A lysine in a surface loop of repressor protein CI, from Enterobacterales, marks the site considered here. It offers a positive charge on a long hydrocarbon stem, right beside a proline and within reach of several hydrophobic side chains. The binder is a 122-residue nanobody. The structures and all effects on binding are a prediction model's presumably sensible estimates, and none has been measured.

The target sequence is: MKKLSERLNHAMIEMGVSSQSELARRSGVQQSIISKILSGKNETSKFSGKLASALGISADWLINGVGSMLGSNGKELNKIDASLQVDVWDESGKTGDVVLWMEQLPKHFRAYIMKKSSGVAEAPAGAIVVVDPTAKPGNGELIVTKIHNEISTYRFLEGGNGLGFLEVDDSRIPLSEITDPSCILGVAEQIFVRKLRK

The starting nanobody is: QVQLQESGGGLVQAGGSLRLSCAVSGSTFPWLTMGWYRQAPGKQREFVASIAGNGYTSYRDSVKGRFTISRDNAKNTVYLQMNSLKPEDTAVYYCNAVDRSSRSGRESEDYWGQGTQVTVSS

The two are predicted to dock like this:
């Protein structure tokens, strides 16, 4: 979730406070301000501390999308935190590590972290690529692969009666024909890239 | 047109094993999600196992550890190895093929075989 409006809406649903008037009552923030934040007309962080406190969530997560929505408080917070976890996989399989996602995703989804740049701009080094391992790739969609024990991301291209091709952004690199569909670990559903330099 | 033909059903004693096969024609088999469903008399059809084109598998809890789904893309065939069979596994077993390419949902074209009877005697 890239916007304050999206994070606030998500948090209201997950914390069981779907009424704007009830959030206003709990937080002391005027309902008209909450409405403007939810519609995207107000991006200010001025009220986010009060809203986060009223929802029992992390202010840093609400304001900046950083860290966990719930922090590390209590049994109820742990249950919500677990529902936002996505299992991390690598070239050896399930790692036992998790990443915290900003929304609940289907339980079978898997996260792959790019150890180096993949050759597509959408998935640079450090990118977290969340895949659906059950989906059939469509033309032009991004996929995570394991080829020669290396995890990477490619663009999938349909190819006539064959299994299709792998494409990277660099046009000097020819298309690679897919010969074994088991190299496809899943279709990319969401990609998170943190850009730290300004 | 996609066509599915099951085989390998029959009568087996409890604790025994069977291997079901499903041959697929008329489609790009490697991209299909293949599965097995079963229906006992008077009951609704229920999911047993599935295998995606990339080899991702799913199982009904009651068959985990006893049943193994596999595929041979060169032969356009999916298999269900059923071990440690119980009388409650008695049903007609149906092969299923699904094309799951939509990003907005999991709905796609479903194809079904005619079914093969599995009977587990006590």

Numbering runs sequentially along each chain and follows no antibody scheme. In the starting model, the target's lysine, K136, meets three binder residues: W31 of CDR1 lies against it, D99 of CDR3 forms a salt bridge with it, and R100 makes a backbone hydrogen bond. The binder's N54 and Y56, in CDR2, sit by the target's P133. Each step modifies the parent sequence, meaning the best design so far, and is judged against it. All replacements are in the binder.

The first step, N54->G, is predicted to be damaging. The asparagine hydrogen-bonds to the backbone of the target's P133 and I184, and with glycine the model cannot place the nanobody with confidence. Losing the side-chain amide probably removes a link to both stretches of backbone.

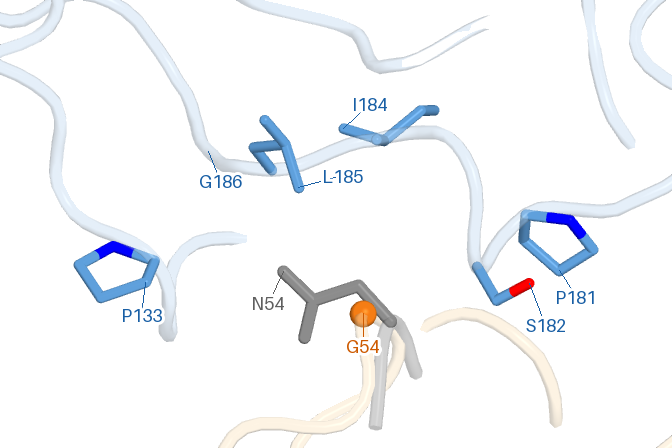
N54->G near the target's P133 and I184, with the old side chain gray, the new one orange and target residues blue. These views use one predicted model apiece and draw its polar contacts as dashes; the description keeps to bonds found in a majority of the models.

Combining G53->N, Y56->R and S101->Y is predicted to be severely damaging. In the parent sequence, G53 grazes the target's P181, Y56 rests on its R110, P133 and T134, and S101 has no lasting contact. No reliable pose remains. An arginine facing the target's R110 could be repelled, although the three effects cannot be separated.

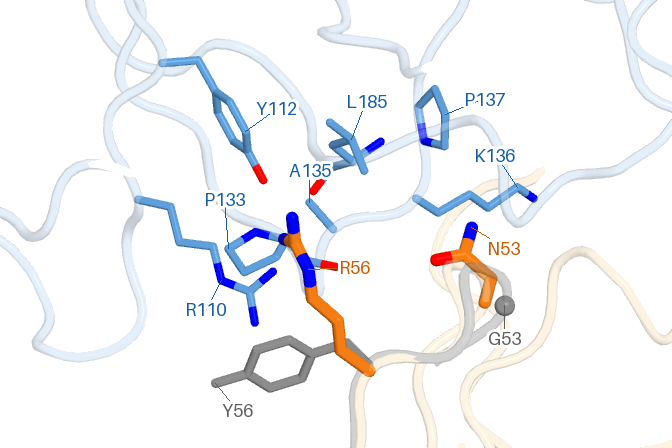
Y56->R and G53->N, overlaid on the earlier pose, near the target's R110 and P133.

Heavy damage is also predicted for N54->K with Y56->Q and R106->Y, which leaves the complex uncertain. The binder's R106 has no regular partner, so suspicion falls on CDR2, where the hydrogen-bonding asparagine and the aromatic ring disappear together.

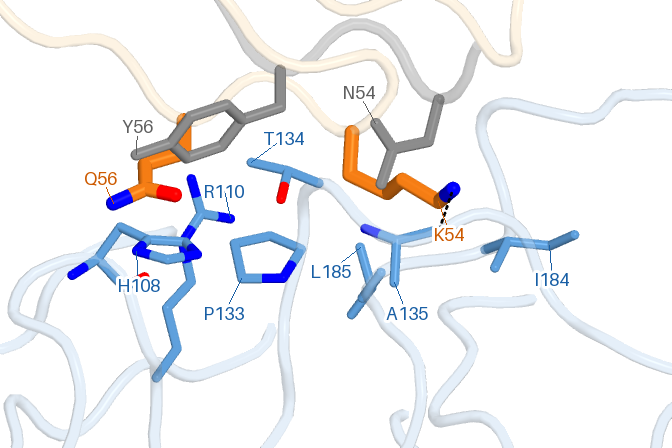
N54->K and Y56->Q near the target's R110, P133 and I184.

The next step, Y56->N, S101->L and R103->T, is predicted to be very damaging. Asparagine offers little of tyrosine's flat packing surface, and threonine cannot reproduce R103's salt bridge with the target's E141. Either loss might explain why no convincing pose emerges.

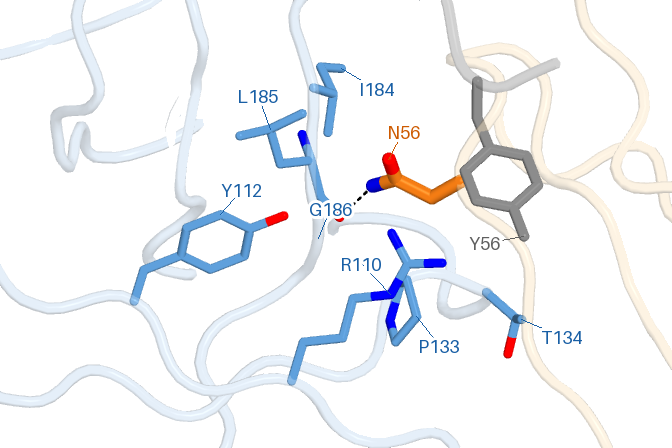
Y56->N near the target's R110, P133 and T134.

On its own, N54->H is predicted to be strongly damaging, and the nanobody's placement becomes unreliable. Histidine can form hydrogen bonds, but its ring is bulkier and holds its polar atoms differently. The backbone of the target's P133 and I184 seems to require asparagine's particular geometry.

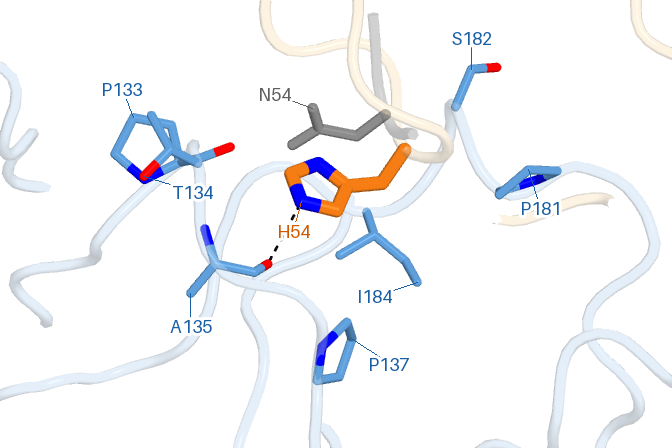
N54->H near the target's P133 and I184.

Together, T33->Q, D99->E and R106->H are predicted to be tolerated, with essentially no change. The longer glutamate keeps the salt bridge to the target's K136 and also packs against it, presumably because a flexible lysine can accommodate either acid. Position 33 still only brushes the target's T134, and position 106 stays free. With no gain, the parent sequence stands.

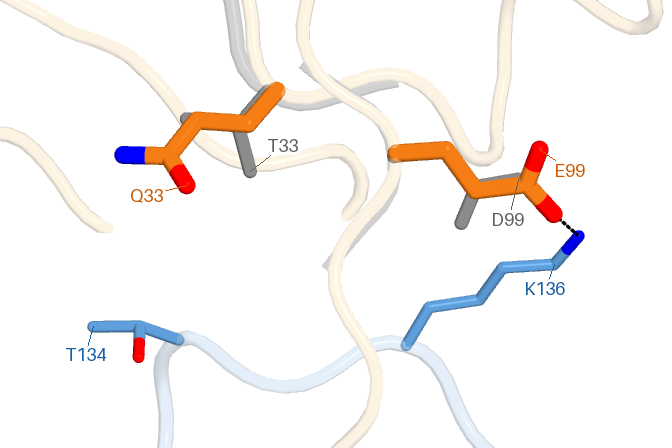
D99->E and T33->Q beside the target's K136 and T134.

For A52->L, the prediction is severe damage. This CDR2 alanine makes only a glancing contact with the target's T134, yet leucine leaves no trustworthy pose. There may be too little room for a branched side chain, either against the target or within the binder's own loop.

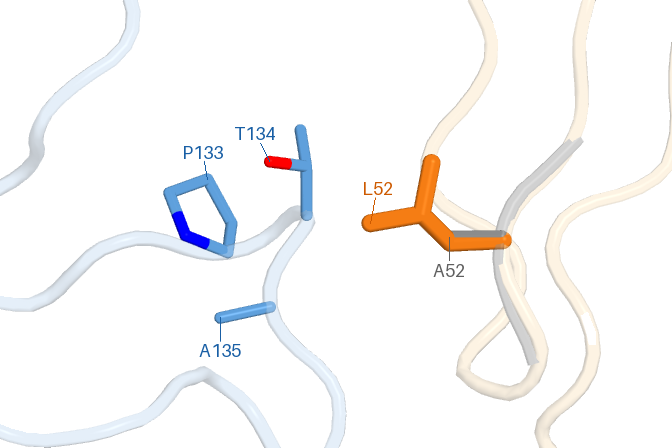
A52->L, overlaid on the earlier pose, near the target's P133, T134 and A135.

N54->E, Y56->R and S101->V are jointly predicted to be highly damaging, again without a well-defined complex. Glutamate cannot donate hydrogen bonds to backbone carbonyls as asparagine can, and arginine puts a positive charge where tyrosine lay against the target's R110. The valine's own effect cannot be read here.

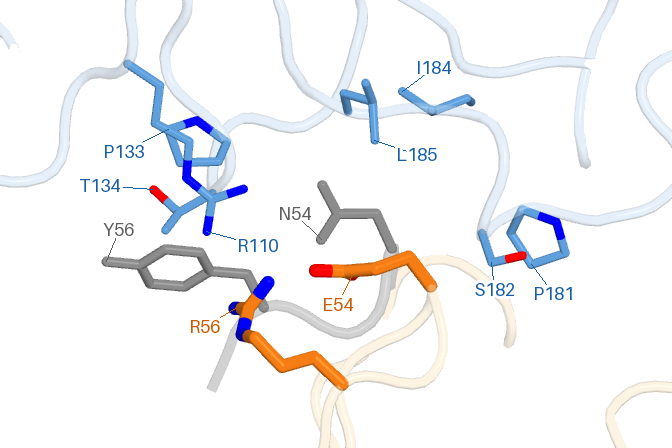
N54->E and Y56->R near the target's R110, P133 and I184.

A step carrying N54->R, S101->A and R103->M is predicted to be badly damaging. Arginine is probably too long for the asparagine's backbone contacts, while methionine removes the charge that paired with the target's E141. The pose is too uncertain to show new contacts.

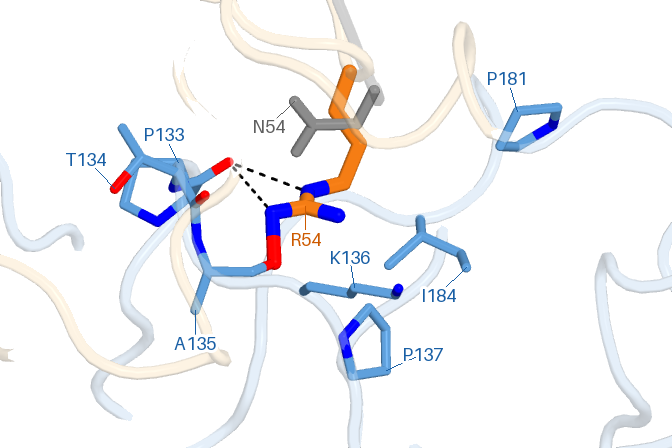
N54->R near the target's P133 and I184.

Within CDR3, R100->K, S102->P and D110->N are predicted to be advantageous. The pose shifts, and position 100 trades its backbone bond with the target's K136 for a hydrogen bond to the backbone of T134. Where S102 had no stable contact, proline packs on the target's G138 and may also stiffen the loop. The binder's N110 stays off the interface. No single replacement can take the credit, and all three enter the parent sequence.

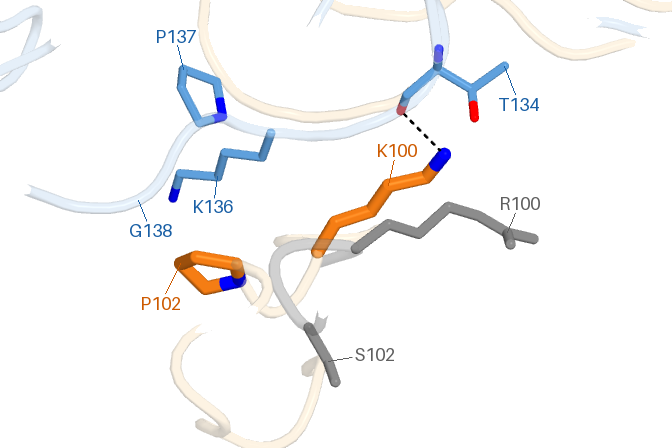
S102->P and R100->K beside the target's T134, K136 and G138.

On this new parent sequence, G53->E, Y56->H and R103->H are predicted to be severely damaging, and confidence in the pose is lost. G53 lay lightly against the target's P181 and S182, where glutamate may not fit. Histidine offers a smaller ring than Y56 and is a poor substitute for R103, which in this parent forms a salt bridge with the target's E189.

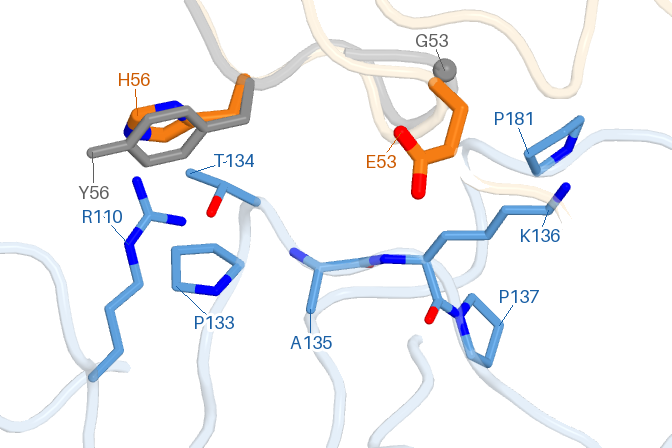
Y56->H and G53->E, overlaid on the earlier pose, near the target's R110, P133 and P181.

The single replacement P30->T is predicted to be damaging. Threonine packs on the target's L163 and P181 just as proline does, but the pose moves and the binder's K100 loses its hydrogen bond to the target's T134 backbone. The cost may therefore arise in CDR3, away from the replacement itself.

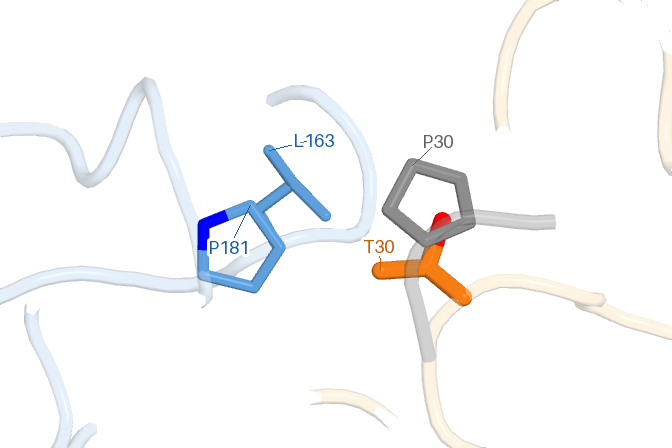
P30->T against the target's L163 and P181.

With W31->R, Y56->D and R106->Q, the predicted damage is large. In the parent sequence, W31 packs on the target's K136, P137, F156, L163, P181 and I184, and hydrogen-bonds to the G162 backbone. Arginine is ill suited to that mostly hydrophobic patch, and aspartate removes the other aromatic contact at the same time. No dependable pose is found.

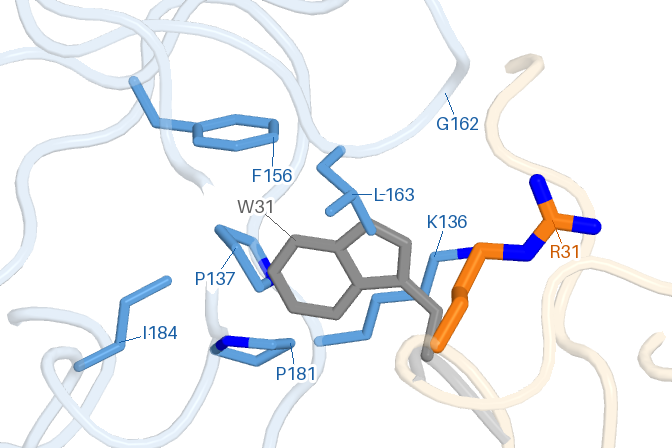
W31->R, overlaid on the earlier pose, among the target's K136, P137, F156, L163, P181 and I184.

P30->T returns with G53->A and V98->E, and the combination is predicted to be advantageous. The pose shifts, T30 keeps the contacts with the target's L163 and P181, and alanine's methyl group turns a faint touch on P181 into real packing. The binder's E98, like the valine before it, has no steady partner. Since P30->T alone was unfavorable, the gain presumably depends on one or both companions, and all three are carried forward.

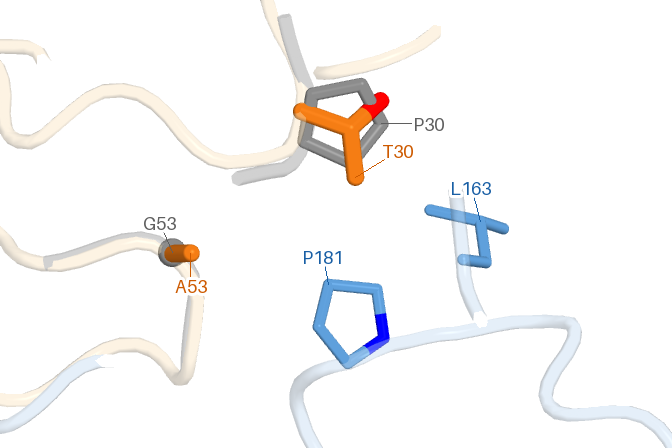
P30->T and G53->A beside the target's L163 and P181.

Y56->W is predicted to be strongly damaging. Tryptophan retains the packing on the target's R110, P133 and T134 and even reaches H108, so the contacts do not explain the result. The larger ring may fit awkwardly, or the tyrosine hydroxyl may matter.

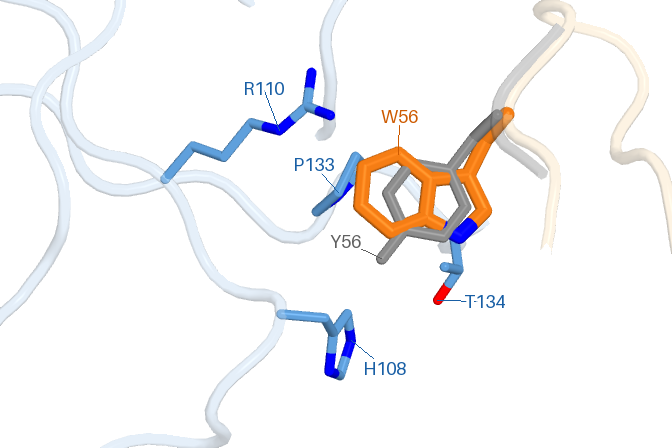
Y56->W against the target's H108, R110, P133 and T134.

Made alone, S101->V is predicted to be advantageous and joins the parent sequence. Neither serine nor valine engages the target consistently, but the neighboring P102 gains packing on the target's P137. A beta-branched residue may restrict CDR3 to a shape that presents the proline better.

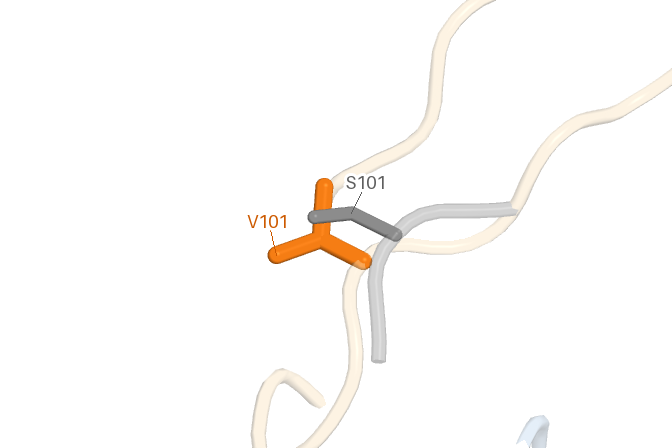
S101->V, with no target residue close enough to be drawn.

The step made of D99->F, K100->H and R103->T is predicted to be very damaging. Here D99 pairs with the target's K136, K100 hydrogen-bonds to T134, and R103 hydrogen-bonds to the N139 backbone while lying against E141. Exchanging all three charged residues probably strips CDR3 of its polar attachments, and the model settles on no clear pose.

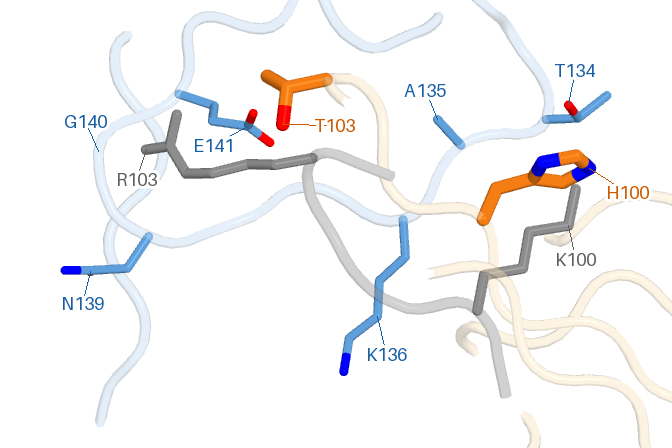
K100->H and R103->T near the target's T134, N139 and E141.

The best design overall carries P30->T, G53->A, V98->E, R100->K, S101->V, S102->P and D110->N. It is predicted to be far better than the starting nanobody, and its interface is modelled with confidence.

Its sequence is: QVQLQESGGGLVQAGGSLRLSCAVSGSTFTWLTMGWYRQAPGKQREFVASIAANGYTSYRDSVKGRFTISRDNAKNTVYLQMNSLKPEDTAVYYCNAEDKVPRSGRESENYWGQGTQVTVSS

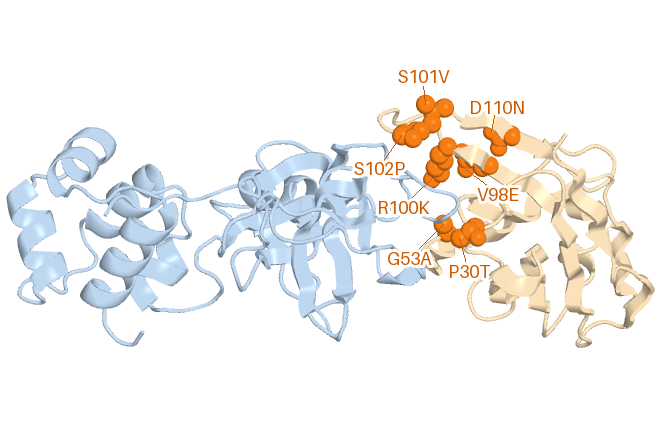
The final complex, with the target pale blue, the binder pale orange and side chains that differ from the start as orange spheres.

For this target, the predictions favor tryptophan at binder position 31, covering the stem of the target's K136 and the hydrophobic patch around P137, F156, L163, P181 and I184. They favor asparagine at 54 for the target's P133 and I184 backbone, and tyrosine at 56 against its R110, P133 and T134. In CDR3, the preferred arrangement has an acid at 99 for the target's K136, lysine at 100 for T134, valine at 101 beside a proline at 102 that lies on K136 to G138, and arginine at 103 toward N139 and E141. Support for the residues at 31, 99, 100, 102 and 103 comes from modelled contacts and combined replacements, so it is less direct than for 54, 56 and 101.

The predictions also favor small side chains at 52 and 53, and threonine at 30 only in the company of A53 and E98. They argue against bulk in CDR2, against exchanging N54 or Y56 even for a similar residue, and against removing the aromatic contacts or the charged CDR3 side chains together.